Engineer: The target is an HTH cro/C1-type domain-containing protein: MRKEEPNKALIARLNEVYARGITKADMARIAGVSPQAVNSWFKKGVISKKSALAIADAVGVSIAWLLGEDVGEKDGMKPDEQRLLELYRQLPEEEQQNMLRIVSLRLKELDELYAKYMGRRIKGDAE

The starting minibinder is: SNVKNVEVVEVPVLDYNEEEPLYVARRFIVRAEGKEYVAEIVIERLPSGSEKVYLFLFLDGKTVGMKELPGGPNPSLEEVTEVVKRLLSRL

The predicted pose of the binder on its target:
């Protein structure tokens, strides 16, 4: 029975960074960690948040992408968010404003609904 | 900055493992300006099968400098000392 696997998506993303010409020694220097820590990243598929931030910043990628999430490399946007933005940009300006108003109103309705159901159970935090 | 009083002493590598992608070939204790650093000659095995050689400089377990050694992993202590001095001058 399989319990856990290394984070294979992270390892794949680290290998993509490596293929771009950033050596494993460079990664150690950039993150300020030992070469042995970098060996462990590739072997075990784990990385600290601090190290991931340093690598992502140096390479110019989103940290979510580096950690293996299904998001845009540069902007960290999920595919549905990217699609929404693409559609939004095709709308005339007046329709863009109307969509923003409609979404804002719906969010208010949902917030009010949430407060109504949860207000009996969560003291002091209801707004 | 001009770093003048740098002592470098080579010490054994007790955790030697050539099978790692990055491995420590040689290790040095560096004393300069009241601080103690560790320097290591590290070899990186590339996918092509070739190797790159670096000198790493550590303070308190963190990499504070690195320089590639194009002449390979066997510099003299004097050569190591000169690389260390250059790295220290950049801190």
């Amino acid at each position: 029975m399989r319990k856990e696997e290394p984070n294979k998506a992270l390892i794949a993303r680290l290998n993509e960074v490596y293929a771009r010409g950033i050596t494993k020694a460079d990664m150690a220097r950039i993150a300020g960690v030992s070469p042995q820590a970098v060996n462990s990243w590739f072997k075990k598929g784990v990385i600290s948040k601090k190290s991931a931030l340093a690598i992502a910043d140096a390479v110019g990628v989103s940290i979510a992408w580096l950690l293996g999430e299904d998001v845009g490399e540069k902007d960290g946007m999920k595919p549905d968010e990217q699609r929404l933005l693409e559609l939004y940009r095709q709308l005339p300006e007046e329709e863009q404003q109307n969509m923003l108003r409609i979404v804002s109103l719906r969010l208010k309705e949902l917030d009010e609904l949430y407060a109504k159901y949860m207000g009996r159970r969560i003291k002091g935090d209801a707004e | 900055s001009n770093v003048k009083n740098v002592e470098v002493v080579e010490v054994p590598v007790l955790d030697y493992n050539e099978e790692e992608p990055l491995y420590v070939a040689r290790r040095f204790i560096v004393r300069a300006e009241g601080k103690e650093y560790v320097a290591e000659i590290v070899i990186e095995r590339l996918p092509s099968g070739s190797e790159k050689v670096y000198l790493f400089l550590f303070l308190d377990g963190k990499t504070v400098g690195m320089k590639e050694l194009p002449g390979g992993p066997n510099p003299s202590l004097e050569e190591v000392t000169e690389v260390v001095k250059r790295l220290l001058s950049r801190l």

Analyst: All structures and shifts in binding discussed here are predictions, not measurements.

Engineer: What do Glu20Pro, Phe56Ile and Phe58Leu do to the binder?

Analyst: That variant is far inferior by the score, so the start remains the working design. Originally, Phe56 rests against target Ala25, Ala28 and Pro35, Phe58 shares that proline, and Glu20 grazes target Asn39 and Lys43. The variant cannot be placed reliably, perhaps because smaller side chains cover the nonpolar patch poorly.

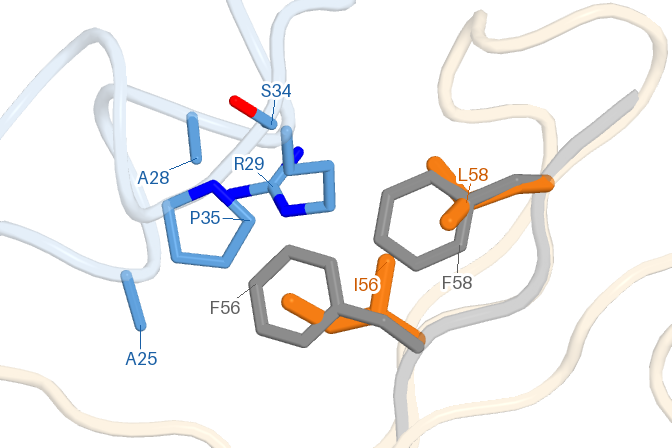
Phe56Ile and Phe58Leu are overlaid on the earlier pose, old side chains gray and new orange, with target Ala25, Ala28 and Pro35 in blue. In every panel, a dashed line is a polar contact in that particular model; the text goes by what most predictions agree on, which may be fewer bonds.

Engineer: How about Leu14Asp, Glu20Asp and Pro21Asp?

Analyst: Together they are computed to be favorable and enter the working design. Asp20 turns glancing contacts into a hydrogen bond with target Asn39 and a salt bridge with target Lys43. Position 21 trades packing against that asparagine for a salt bridge to target Lys24. Charge pairing probably helps, since position 14 makes no lasting contact.

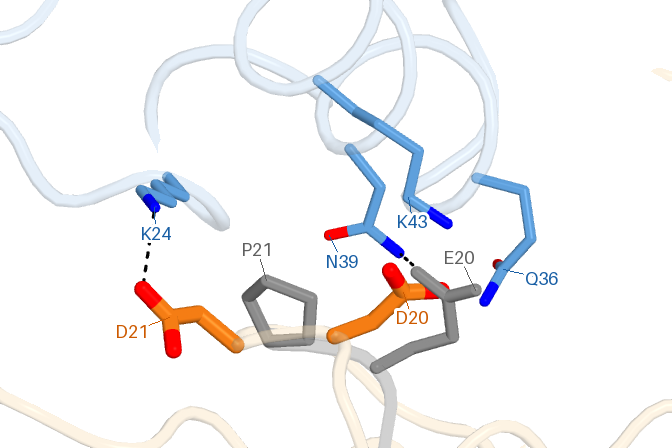
Glu20Asp and Pro21Asp appear with target Lys24, Asn39 and Lys43.

Engineer: And Val24Ile, Tyr54Phe and Pro70Lys?

Analyst: They are roughly neutral by the score and are not kept. Binder Ile24 meets target Gln36 more fully than valine, but binder Met66 loses target Ala25. Either ring at 54 touches that alanine, and position 70 stays unengaged.

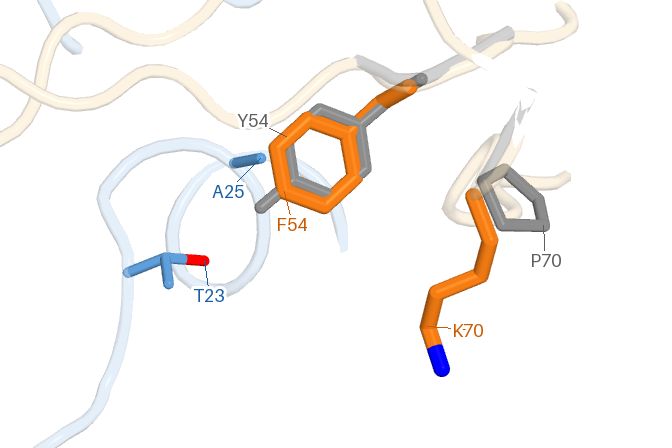
Tyr54Phe and Pro70Lys are shown with target Thr23 and Ala25.

Engineer: What comes of Val42Tyr with Pro47Leu?

Analyst: This variant is superior by the score and becomes the working design. On the third strand, Tyr42 retains valine's contact with target Pro35 and adds packing and a hydrogen bond to Gln36 beside it. Loop residue 47 extends from target Tyr18 to Ala19 as well. Longer reach plausibly helps at either site, although binder Leu22 loses target Val38.

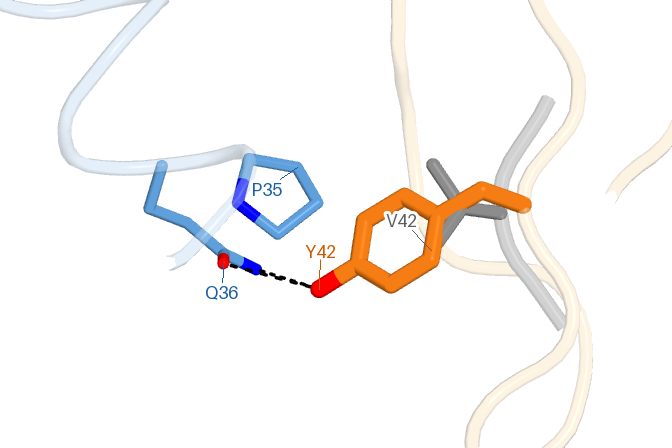
Val42Tyr is drawn with target Pro35 and Gln36.

Engineer: What about Arg45Val and Phe56Val?

Analyst: The pair is computed to be strongly unfavorable and is dropped. Position 45 keeps its backbone hydrogen bond to target Tyr18, but Val56 holds only target Pro35, giving up Ala25 and Ala28. Binder Leu22 and Thr63 also lose packing. Valine seems too short to replace the ring.

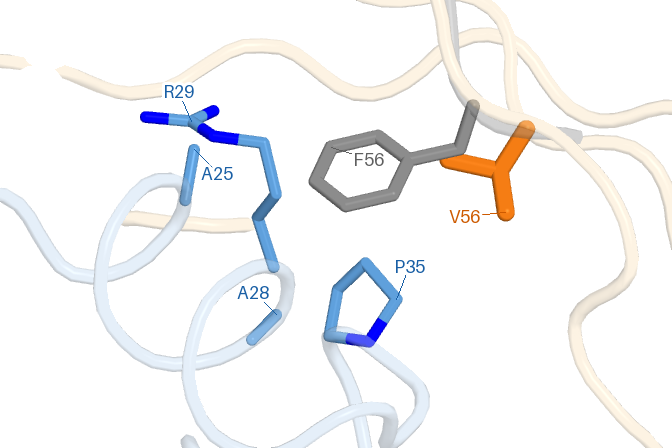
Phe56Val appears with target Ala25, Ala28 and Pro35.

Engineer: How do Val24Ile, Tyr54Phe, Phe58Leu and Gly61Asn fare?

Analyst: By the score the result is superior, and all four join the working design. Leu58 keeps target Ser34 but leaves Pro35, Phe54 stays on target Ala25, Asn61 merely brushes that serine, and Ile24 has no stable contact. Binder Glu44 gains a hydrogen bond to target Tyr18, while binder Tyr42 loses packing against target Gln36. These mixed shifts do not clearly explain the gain.

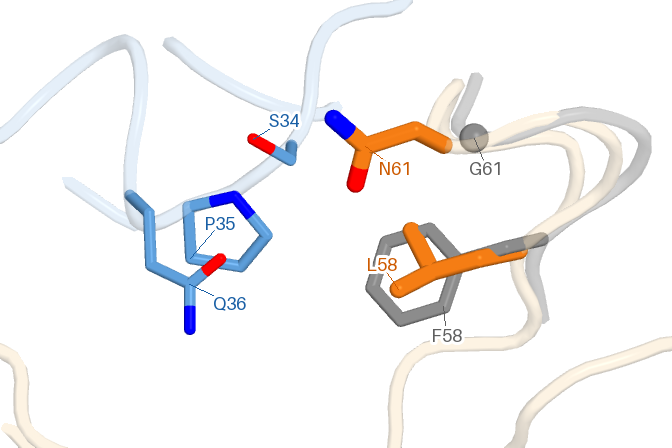
Phe58Leu and Gly61Asn are shown with target Ser34, Pro35 and Gln36.

Engineer: What follows from Asp20Glu, Leu22Phe and Phe54Tyr?

Analyst: The variant is about level by the score, so the working design stands. Glu20 preserves the salt bridge to target Lys43 but releases target Asn39, which Phe22 now leans against. Tyr54 still meets target Ala25. The added packing may offset lost hydrogen bonds, including those from binder Tyr42 to target Gln36 and binder Glu44 to target Tyr18.

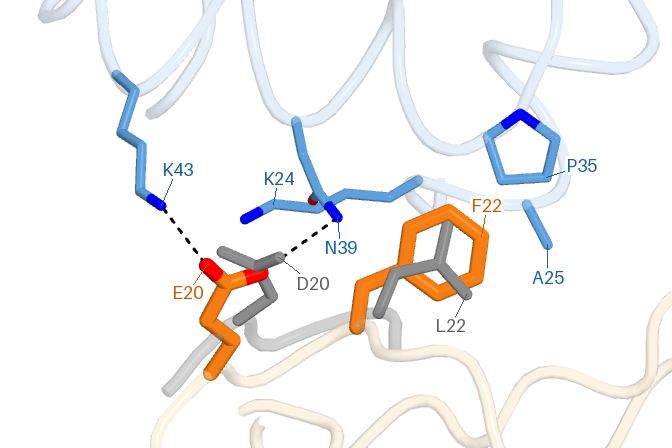
Leu22Phe and Asp20Glu appear with target Lys24, Pro35, Asn39 and Lys43.

Engineer: And Leu47Asp, Phe54Lys and Phe56Val?

Analyst: They are computed to be highly unfavorable and are discarded. No dependable complex emerges. In the working design, Leu47 covers target Tyr18 and Ala19, and both phenylalanines meet target Ala25. Adding charges while shrinking position 56 probably undermines this nonpolar packing.

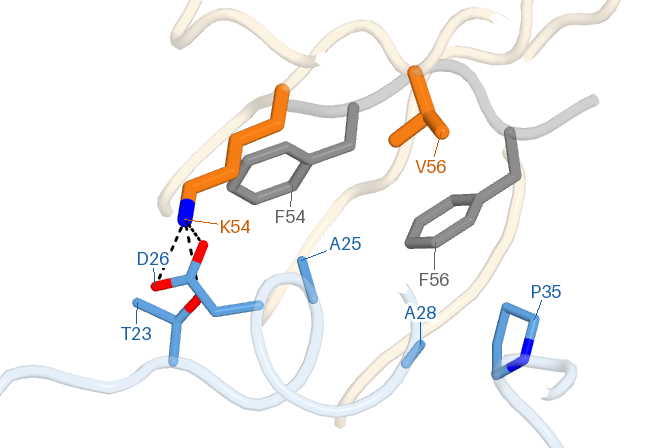
Phe54Lys and Phe56Val are drawn with target Ala25, Asp26, Ala28 and Pro35.

Engineer: What happens with Arg45Ile and Leu47Glu?

Analyst: This variant is inferior by the score and is set aside. The backbone bond from position 45 survives again, but Glu47 touches target Tyr18 without reaching Ala19, and binder Tyr42 and Glu44 lose hydrogen bonding. A carboxylate may suit this surface less than leucine does.

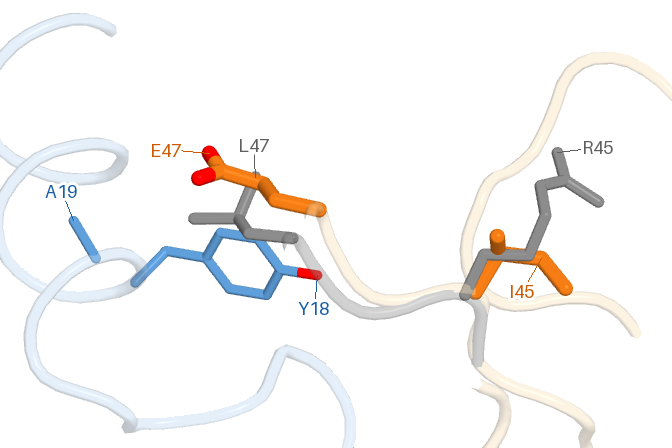
Leu47Glu and Arg45Ile appear with target Tyr18 and Ala19.

Engineer: How about Asp20Glu, Arg27Tyr, Tyr42Thr and Thr63Gln?

Analyst: The combination is far inferior by the score and is not adopted. Its placement is uncertain. Beforehand, Thr63 sits against target Gly32 and hydrogen-bonds to the backbone of target Val33, Tyr42 engages target Pro35 and Gln36, and Arg27 has no regular partner. Asp20Glu is tolerated in an earlier variant, so positions 42 and 63 are likelier causes, though neither is isolated.

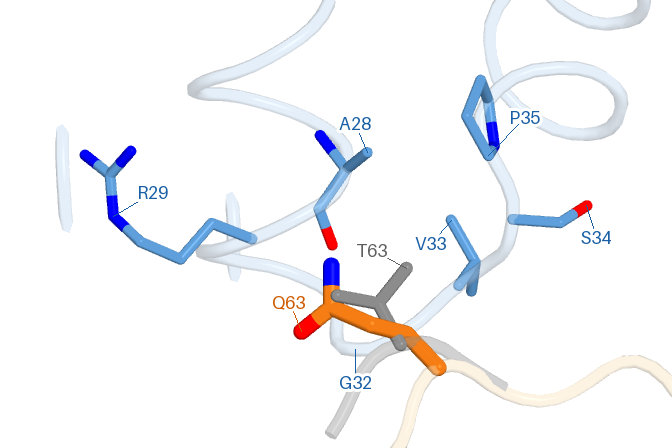
Thr63Gln is shown with target Gly32, Val33 and Ser34.

Engineer: What do Asp20Glu, Phe56Asp and Pro75Ala give?

Analyst: A strongly unfavorable computed result, leaving the working design unchanged. There is no trustworthy bound arrangement. Pro75 has no persistent target contact to lose, so I suspect Asp56: burying a charge against the target's alanines and proline would cost it water without supplying a partner.

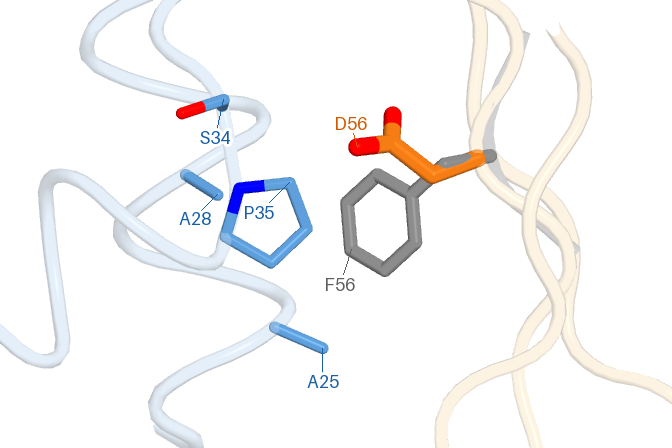
Phe56Asp is overlaid on the earlier pose with target Ala25, Ala28 and Pro35.

Engineer: And Asp15Gly, Leu22Trp and Tyr42Trp?

Analyst: These are computed to be unfavorable and are left out. Trp22 adds packing against target Asn39 but swaps its backbone bond there for one to the backbone of target Pro35. Trp42 touches target Gln36 without tyrosine's hydrogen bond, and position 15 remains unengaged. Binder Asp20 and Asp21 both lose packing, suggesting that the bulky rings disturb their loop.

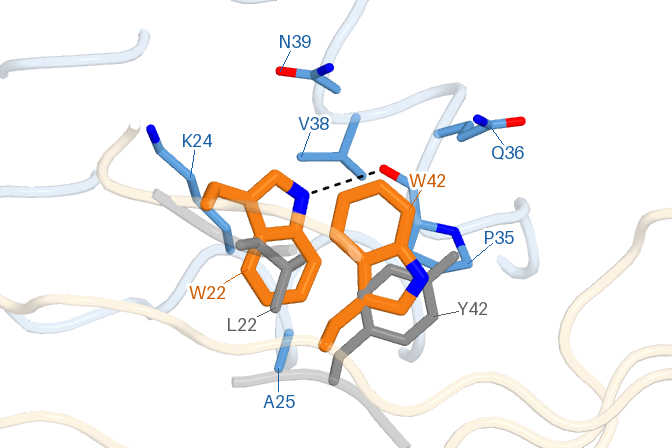
Leu22Trp and Tyr42Trp appear with target Lys24, Pro35, Gln36 and Asn39.

Engineer: What about Asp15Leu, Asp20Lys, Asp21Lys and Tyr42Trp?

Analyst: By the score this is far inferior, and nothing carries forward. The variant has no convincing placement. Lysines replace the aspartates that pair with target Lys43 and Lys24, so attraction plausibly turns into repulsion, though the other changes may contribute.

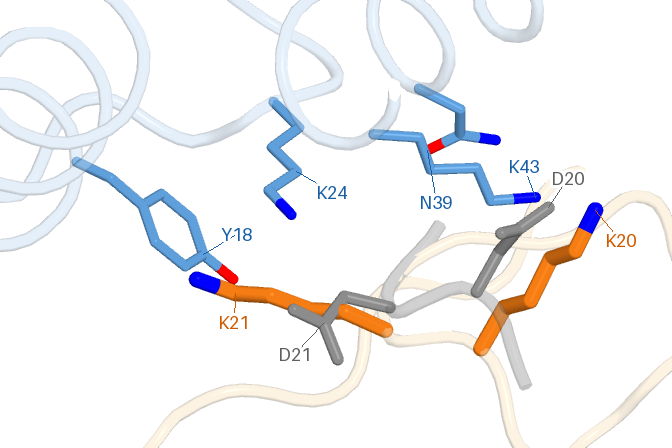
Asp20Lys and Asp21Lys are overlaid on the earlier pose with target Lys24, Asn39 and Lys43.

Engineer: How does Glu44His with Phe56Val compare?

Analyst: It is computed to be much less favorable, so the working design holds. Glu44 normally hydrogen-bonds to target Tyr18 and the backbone of target Lys24 and Ala25, which histidine may struggle to reproduce. However, the new geometry is unresolved, and Phe56Val also occurs in other poor variants.

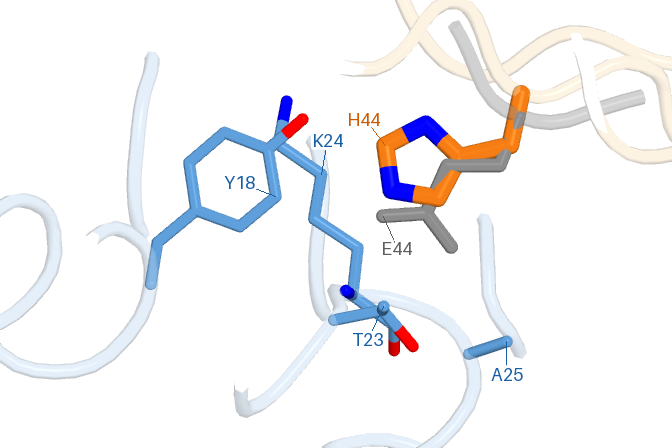
Glu44His is drawn with target Tyr18, Thr23, Lys24 and Ala25.

Engineer: And Glu44Lys, Phe56Gly and Leu58Met?

Analyst: That variant is greatly inferior by the score and is not retained. No reliable complex is predicted. Lysine cannot accept hydrogen bonds as glutamate does, and glycine removes the ring entirely, so either could be responsible. Whether Met58 keeps leucine's contact with target Ser34 is unknown.

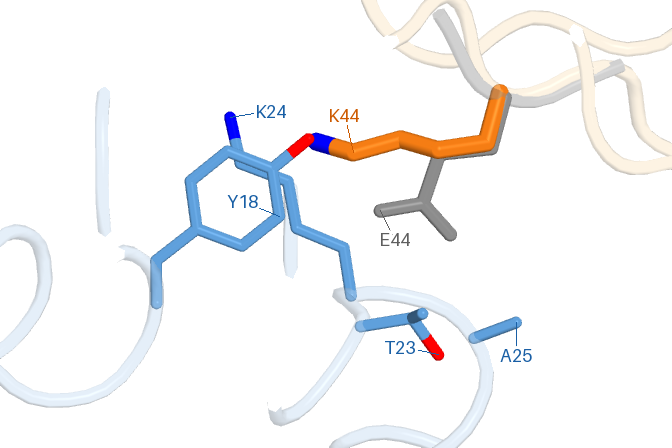
Glu44Lys is overlaid on the earlier pose with target Tyr18, Thr23, Lys24 and Ala25.

Engineer: What comes of Asp21Leu, Leu47Arg, Phe54Tyr and Lys62Asn?

Analyst: They are computed to be unfavorable, and the working design stays. Leu21 lies against target Tyr18 and Lys24 but forfeits the salt bridge, while positions 47, 54 and 62 keep their partners. Hydrogen bonds from binder Asp20 to target Asn39 and binder Glu44 to target Tyr18 disappear. Extra packing apparently fails to repay the polar losses.

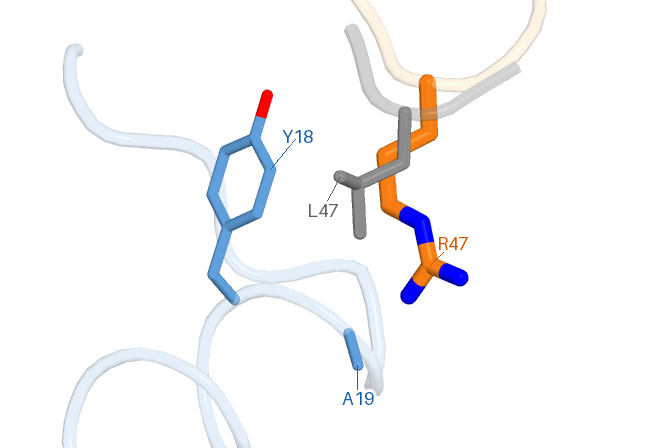
Leu47Arg appears with target Tyr18 and Ala19.

Engineer: Which design is best overall?

Analyst: The one carrying Leu14Asp, Glu20Asp, Pro21Asp, Val24Ile, Val42Tyr, Pro47Leu, Tyr54Phe, Phe58Leu and Gly61Asn. It is far superior to the start by the score, with a confidently predicted interface. Its sequence is: SNVKNVEVVEVPVDDYNEEDDLYIARRFIVRAEGKEYVAEIYIERLLSGSEKVFLFLLLDNKTVGMKELPGGPNPSLEEVTEVVKRLLSRL

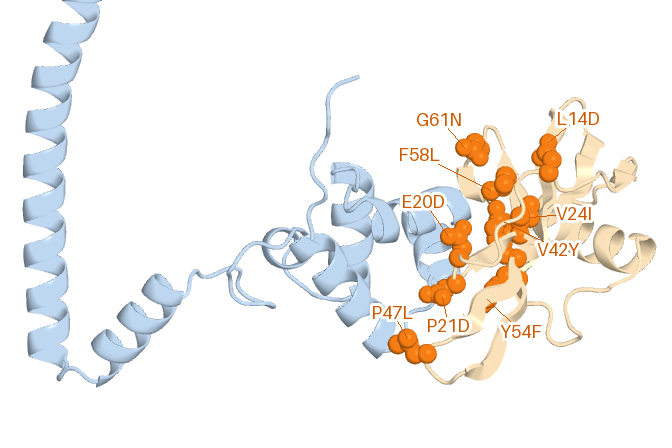
The whole complex shows the target in pale blue and the binder in pale orange, with side chains that differ from the start as orange spheres.

Engineer: What does this target want from a binder?

Analyst: The predictions favor nonpolar packing flanked by acidic groups, although grouped changes make individual roles inferences. Binder Phe56 covers target Ala25, Ala28 and Pro35, supported by Leu22 and a ring at 54. Aspartates at binder positions 20 and 21 pair with target Lys43 and Lys24, while binder Glu44 hydrogen-bonds to the target backbone. Around these, binder Tyr42 offers a hydrogen bond to target Gln36, Leu47 gives nonpolar cover to target Tyr18 and Ala19, and the small, polar Thr63 meets the backbone of target Val33.

The predictions disfavor variants that shrink or charge binder position 56, put lysines at 20 and 21, replace Glu44, make 47 acidic, or put tryptophans at both 22 and 42.